Q: How does a binder cover greasy and aromatic side chains when they lie among acids and amides that need water or a polar partner? That is the problem on this largely helical site of an addiction module antidote protein from Cyanophyceae. The binder is a nanobody, numbered sequentially rather than by an antibody scheme.

Target: MSKKLRNHDEVVFEQLLNPEMAKAYLDVALEEYEQDGDLGFFLEALRNVVEARSGMTSLAEKTGLNRQNLYRVLSPEGNPELRTISLILHHLGYRLSVQPIQS

Starting nanobody: QVQLVESGGGLVQAGASLRLSCAASGSFDDIQLIIVGWYRQAPGKQRELVAAILFRTDATNYADSVKGRFTISRDRAKNMVYLQMNSLKPEDTAVYYCNFLSTTKYGASVSWGQGTQVTVSS

Computed backbone of the complex, before any changes:
């Protein structure tokens, strides 16, 4: 099953297939979340990377997570559990880690 | 609304260099993530990625056909992105477009410039 793609956006989302670009993209979104507390921006960025690579349907199949729930928790109003974020990141080839706060 | 203007195209001989510029103007108030890309389209071919940069970082991506010859860079103070094209070949002849993929918490959007012609003669 192919993922649902927006017109004209398909070519640009191909850039998120590049692992270095996708990591930098997510890192910027996390930096913004740490500054303003607005999780929605990070969730949108994460959704974009998922959509560029395999799509939400494939993510659900590979992780065993409910597809409709994934759309809901990755919406701007979502509040996914930490284990859900970890599963998504592992699917993408990333893992959670901690860094000291730098002043 | 973001408006994009490409410049720097032209007709050159094989082996020459050109520098393309992409200037962005308009409202940036809520745009937090920007990937700027250069794409090209030759007659009868599909539009293809040339190079991209995540505007706030040094993260870049290049097509294999241009690695080592083309360099993407940006000037954050001027809202400019450049494509330095060295050792140009006739195969590089195309219309070159810049685009912005802008991401906010409300979603992603894409803006395209109108393109600039690059022609490389033998």
């Amino acid at each position: 099953m192919s993922k649902k793609l927006r017109n004209h956006d398909e070519v640009v989302f191909e850039q998120l297939l590049n692992p270095e670009m996708a990591k930098a993209y997510l890192d910027v979104a996390l930096e913004e979340y740490e500054q303003d507390g607005d999780l929605g921006f990070f969730l949108e960025a994460l959704r974009n990377v998922v959509e560029a690579r395999s799509g939400m349907t494939s993510l659900a199949e590979k992780t065993g997570l409910n597809r409709q729930n994934l759309y809901r928790v990755l919406s701007p109003e979502g509040n996914p559990e930490l284990r859900t974020i970890s599963l998504i990141l592992h699917h993408l080839g990333y893992r959670l880690s901690v860094q000291p706060i730098q002043s | 609304q973001v408006q994009l203007v490409e410049s720097g195209g032209g007709l050159v001989q094989a082996g020459a260099s050109l520098r393309l510029s992409c200037a962005a103007s308009g409202s940036f108030d809520d745009i937090q993530l920007i990937i700027v890309g250069w794409y090209r389209q030759a007659p009868g071919k599909q539009r293809e990625l040339v190079a991209a940069i995540l505007f706030r970082t040094d993260a870049t991506n290049y097509a294999d056909s241009v690695k080592g010859r083309f360099t993407i860079s940006r000037d954050r103070a001027k809202n400019m992105v450049y494509l330095q094209m060295n050792s140009l070949k006739p195969e590089d002849t195309a219309v070159y477009y810049c685009n912005f993929l802008s991401t906010t918490k409300y979603g992603a959007s894409v803006s395209w410039g109108q393109g600039t012609q690059v022609t490389v003669s033998s």

A: The structures and binding effects here are all computed, not measured. Each mutant is compared with the baseline, the best design so far.

Q: Is A52T a favourable change?

A: It is predicted to be neutral, so the baseline stays. In CDR2, threonine rests against target Q15 just as alanine does. Binder I35 also reaches target L16, without evident benefit.

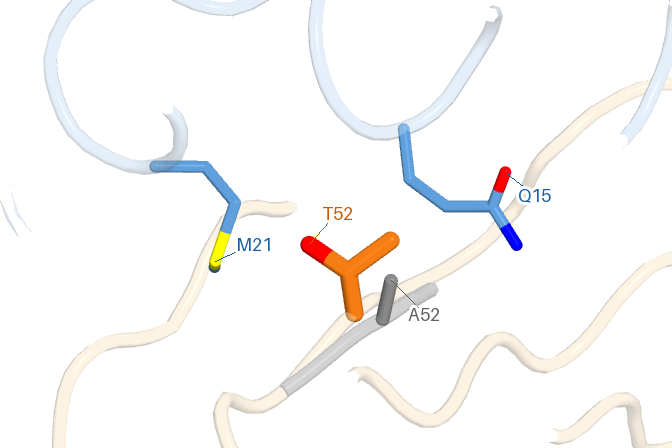
A52T beside target Q15 and M21, with the old side chain gray, the new one orange and target residues blue. In every panel, a dashed line is a polar contact in that particular model; the text goes by what most predictions agree on, which may be fewer bonds.

Q: What consequence does I35S+L54M have?

A: Predicted binding weakens. In CDR1, I35 lies against target Q15, M21 and Y25, whereas the small, polar serine keeps only M21. In CDR2, methionine retains leucine's contact with target A24 and adds M21. However, the pose shifts, and binder L33 loses target Y25, V28 and F41. Lost hydrophobic cover is a likely cost, though either change could be responsible.

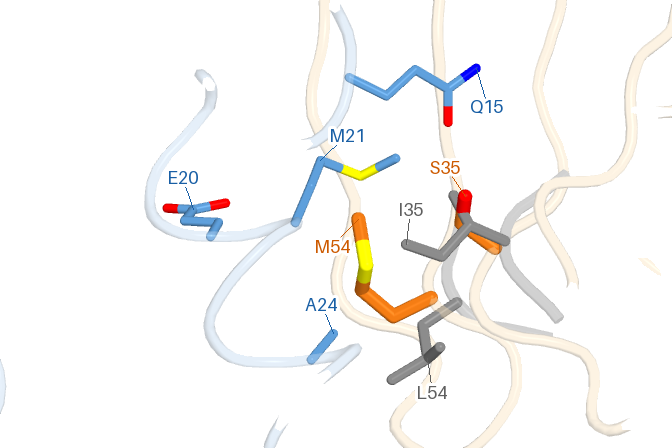
I35S+L54M near target Q15, M21 and A24, with the old binder laid onto the new pose.

Q: Does I35H+T104F favour or disfavour binding?

A: The prediction disfavours it. The nanobody docks differently, with histidine touching target M21 but no longer Q15 or Y25. In CDR3, T104 only grazes target F41 and E44, and phenylalanine finds no lasting partner. A polar ring may fit position 35 poorly, but that change is not isolated.

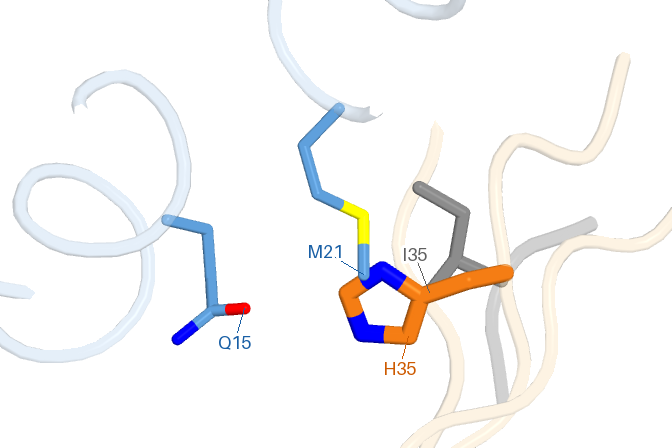
I35H near target Q15 and M21, with the old binder laid onto the new pose.

Q: After T103V, does the nanobody bind more or less tightly?

A: Apparently neither, as modelled, and the baseline stands. This CDR3 threonine touches and hydrogen-bonds to target Y25. Valine, similar in shape but without the hydroxyl, leans on target F41 instead. That contact and a new hydrogen bond from binder N61 to target Q15 may offset the loss.

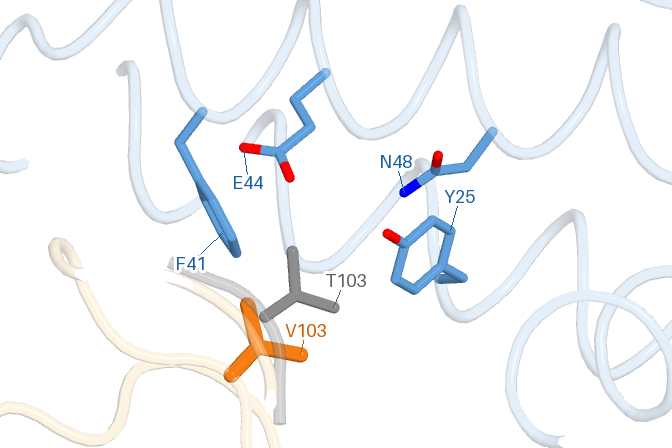
T103V with target Y25, F41, E44 and N48.

Q: Is L33F+I53L+T57P favourable?

A: No, it is predicted to be unfavourable. In CDR1, phenylalanine keeps leucine's contacts with target Y25, V28 and F41 and adds A29. In CDR2, position 53 loses its faint touch on target M21, while proline settles on target A24, which threonine only brushes. The pose shifts, separating binder I35 from target Y25 and breaking binder T103's hydrogen bond to it. Local gains apparently fail to cover those losses.

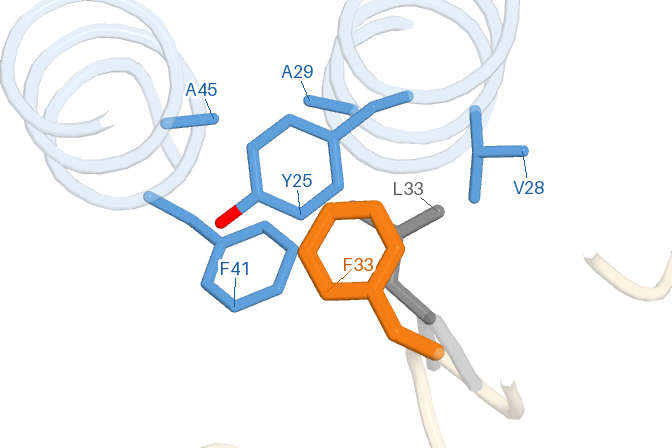
L33F among target Y25, V28, A29 and F41.

Q: What does I35M do to binding?

A: It weakens it, by prediction. Methionine touches the same target residues, Q15, M21 and Y25, but the pose moves. Binder T103 leaves target Y25, and binder K105 loses its salt bridge to target D38. Greasiness alone seems insufficient here: a longer, unbranched chain may seat the nanobody differently.

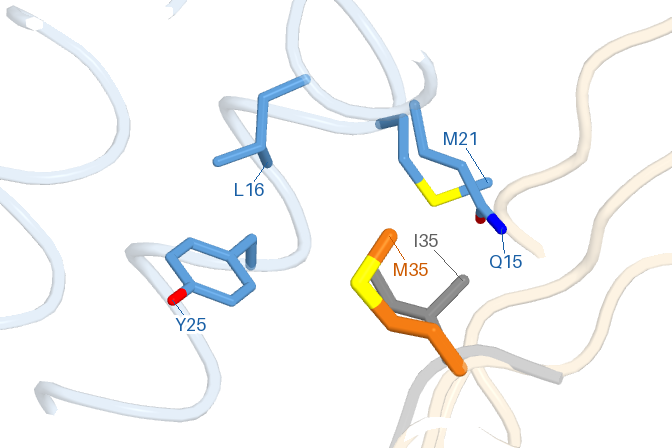
I35M with target Q15, M21 and Y25.

Q: How does L54K bear on binding?

A: It is strongly disfavoured in the prediction. Leucine sits against the methyl group of target A24, whereas the lysine mutant has no reliable docking arrangement. There are no new contacts to interpret, but a charge probably suits this nonpolar spot badly.

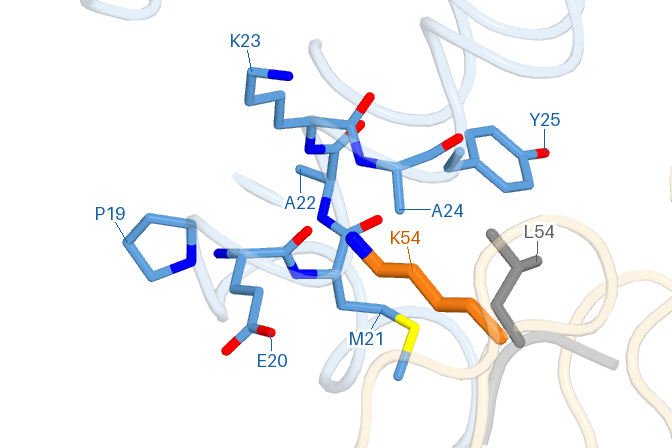
L54K near target M21, A24 and Y25, with the mutant laid onto the earlier pose.

Q: With A52Y+L101V+K105S, is binding tighter or looser?

A: Much looser, the prediction suggests, and again no trustworthy complex emerges. In the baseline, A52 meets target Q15, while CDR3's L101 meets target V12, and K105 touches target F41 and pairs with D38. Crowding by tyrosine, valine's shorter reach and the missing charge are all plausible causes that cannot be separated.

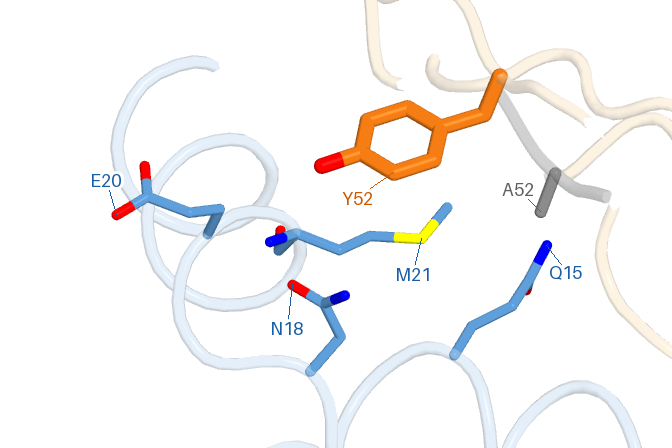
A52Y near target Q15, N18, E20 and M21.

Q: Is V110Q a favourable change?

A: Yes, it is predicted to be, and it becomes the baseline. This CDR3 valine scarcely reaches target D9 and V12. Glutamine lies against target V11 and V12 and hydrogen-bonds to the backbone of E10 and V12. A loop leaves backbone groups available that a helix would pair internally, which probably explains why a longer side chain ending in an amide helps.

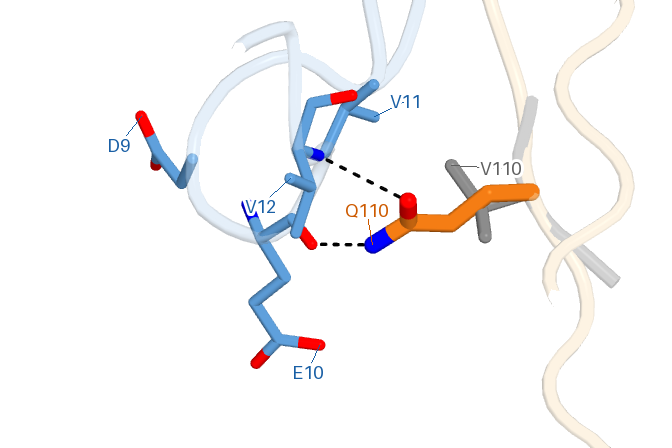
V110Q beside target D9, E10, V11 and V12.

Q: What follows from L33V+T57I+L101V?

A: Weaker predicted binding. Shortened to valine, position 33 keeps target Y25 and V28 but loses F41. Isoleucine at 57 turns a marginal touch into contact with target A24 and V28, while position 101 trades target F13 for V11. Binder I35 also loses target M21. Trimming the leucines may uncover more than isoleucine covers.

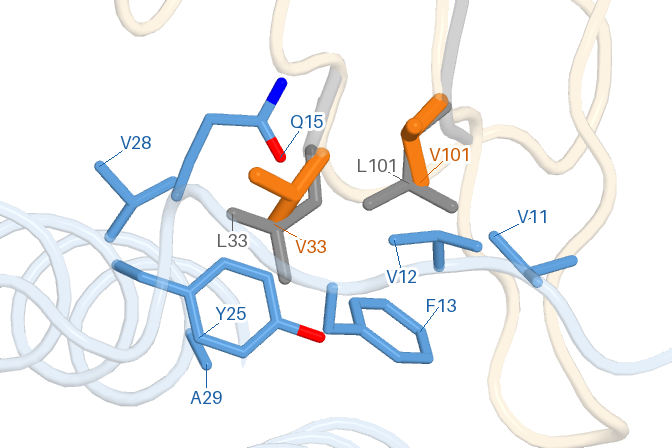
L33V and L101V with target V11, F13, Y25 and V28.

Q: Does I35S+L54I work for or against binding?

A: Heavily against, in the model. Serine hydrogen-bonds to target Q15 and keeps M21 but gives up Y25. Position 54 slides from target A24 and Y25 to E20 and M21, and in the shifted pose binder L33 leaves target Y25 and V28. As with the earlier serine mutant, the hydrophobic contacts unravel, and the hydrogen bond seems poor compensation.

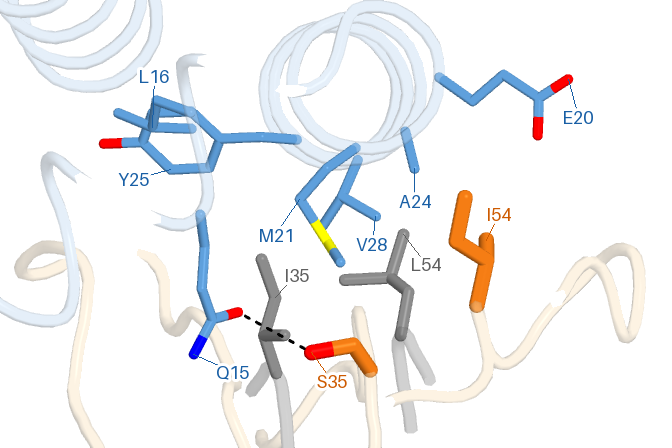
I35S+L54I with target Q15, E20, M21, A24 and Y25.

Q: After Q32K+T103Q+A108T, is the target held more or less firmly?

A: More firmly, as computed, making this the baseline. In CDR1, Q32 merely touches target E32. Lysine keeps that contact, adds target F41 and forms salt bridges with D36 and D38. Glutamine at 103 preserves the hydrogen bond to target Y25 and also reaches F41. In CDR3, position 108 moves from target F13 to H8 as the pose shifts. Matching the acidic patch is an appealing explanation, but the credit belongs to the set.

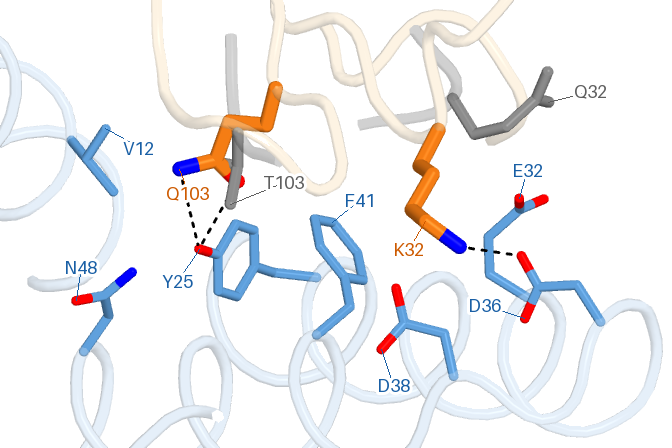
Q32K and T103Q with target Y25, E32, D36, D38 and F41.

Q: Is Q103Y+T104W favourable?

A: No, the prediction is unfavourable. Tyrosine still touches target Y25 and F41 but lacks the hydrogen bond, and tryptophan, like threonine, only skims F41. Binder K32 swaps its salt bridge with target D38 for one with E32. Since valine at 103 drops the Y25 bond without clear harm, the added bulk may matter more than the missing bond.

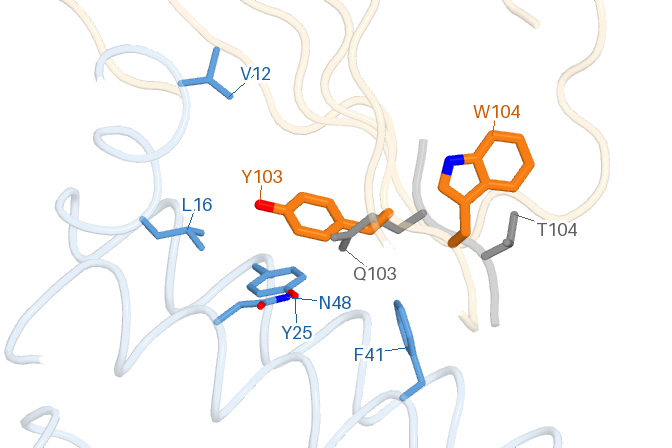
Q103Y+T104W near target Y25, F41 and N48.

Q: What consequence does L33I+I35V have?

A: Predicted binding strengthens, and both changes enter the baseline. In a shifted pose, position 33 extends from target Y25 and V28 to A29 and F41. Valine at 35 keeps target Q15 and M21, regains Y25 and hydrogen-bonds to Q15 through its own backbone. Framework Y39 bonds to target Q15 too, although binder K32 loses target D38. Valine remains branched and nonpolar, and its smaller size may let the backbone approach, but the pair is only assessed together.

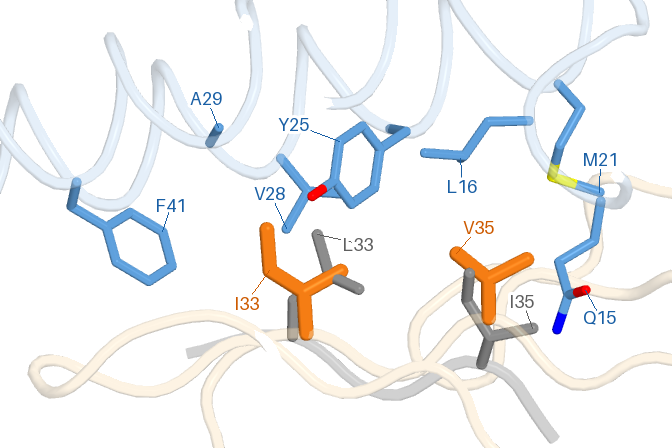
L33I+I35V with target Q15, M21, Y25, V28, A29 and F41.

Q: Does L54P favour or disfavour binding?

A: It is predicted to disfavour binding sharply. Proline keeps target A24 and adds M21, yet the pose shifts: binder I33 loses target Y25 and V28, and binder K32 loses target F41. Proline restricts the backbone and removes its NH, so it may reshape CDR2 and pull the neighbouring CDR1 out of place.

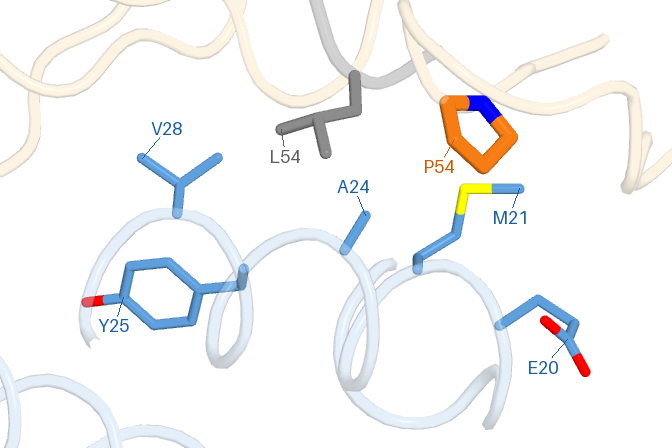
L54P with target M21, A24, Y25 and V28.

Q: After K32R, is binding stronger or weaker?

A: Predicted binding looks unchanged, so lysine stays. Arginine keeps the contacts with target E32 and F41 and the salt bridge to D36, and it adds a bridge to E32. Either cation seems adequate, perhaps because water competes for the extra pairing.

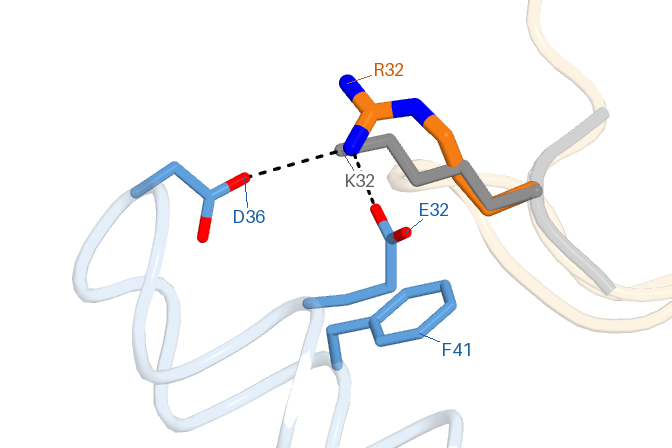
K32R with target E32, D36 and F41.

Q: Is T57W a favourable change?

A: It is neutral by prediction, and threonine stays. Tryptophan rests on target V28, which threonine hardly reaches. Why that contact brings no gain is unclear.

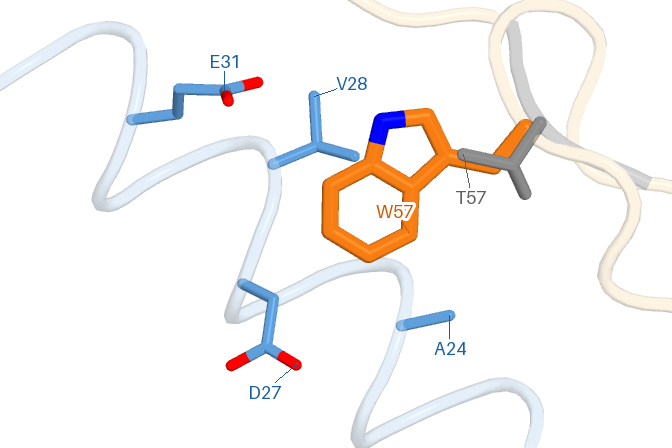
T57W near target A24, D27, V28 and E31.

Q: Which design comes out best overall?

A: The one carrying Q32K+L33I+I35V+T103Q+A108T+V110Q. It is predicted to bind far better than the start, with a confidently modelled interface.

Final nanobody: QVQLVESGGGLVQAGASLRLSCAASGSFDDIKIIVVGWYRQAPGKQRELVAAILFRTDATNYADSVKGRFTISRDRAKNMVYLQMNSLKPEDTAVYYCNFLSQTKYGTSQSWGQGTQVTVSS

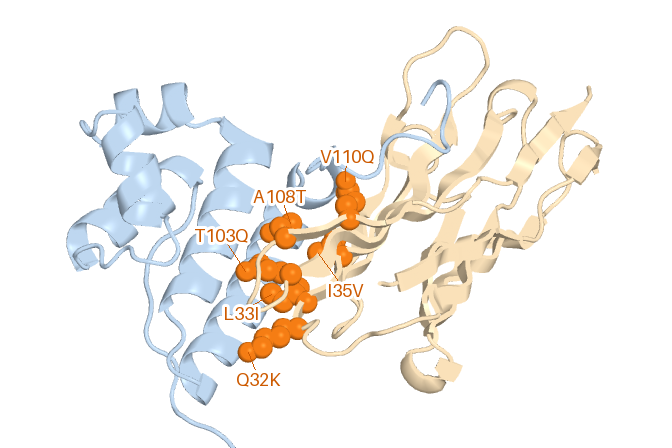
The whole final complex, with the target pale blue, the binder pale orange and side chains that differ from the start as orange spheres.

Q: What does this target want from a binder?

A: The predictions favour branched, nonpolar side chains over target M21, A24, Y25, V28, A29 and F41, supplied by binder I33, V35 and L54. Around them, they favour matched polar groups. Binder lysine or arginine at 32 and R56 face the acidic patch of target E31, E32 and D36. Binder Y39, N99 and the V35 backbone hydrogen-bond to target Q15. Binder Q103 bonds to target Y25 and the F41 backbone, and T108 to target E44 and N48. Binder Q110, the one gain shown in isolation, engages the backbone of the target loop at V12.

They disfavour methionine at binder position 35 and lysine or proline at 54. Polar residues at 35 and aromatics at 33, 52, 103 or 104 also appear in poorer mutants, though always alongside other changes. Above all, the predictions give little reward for an extra contact, especially when it comes with CDR1 slipping off the target's hydrophobic patch.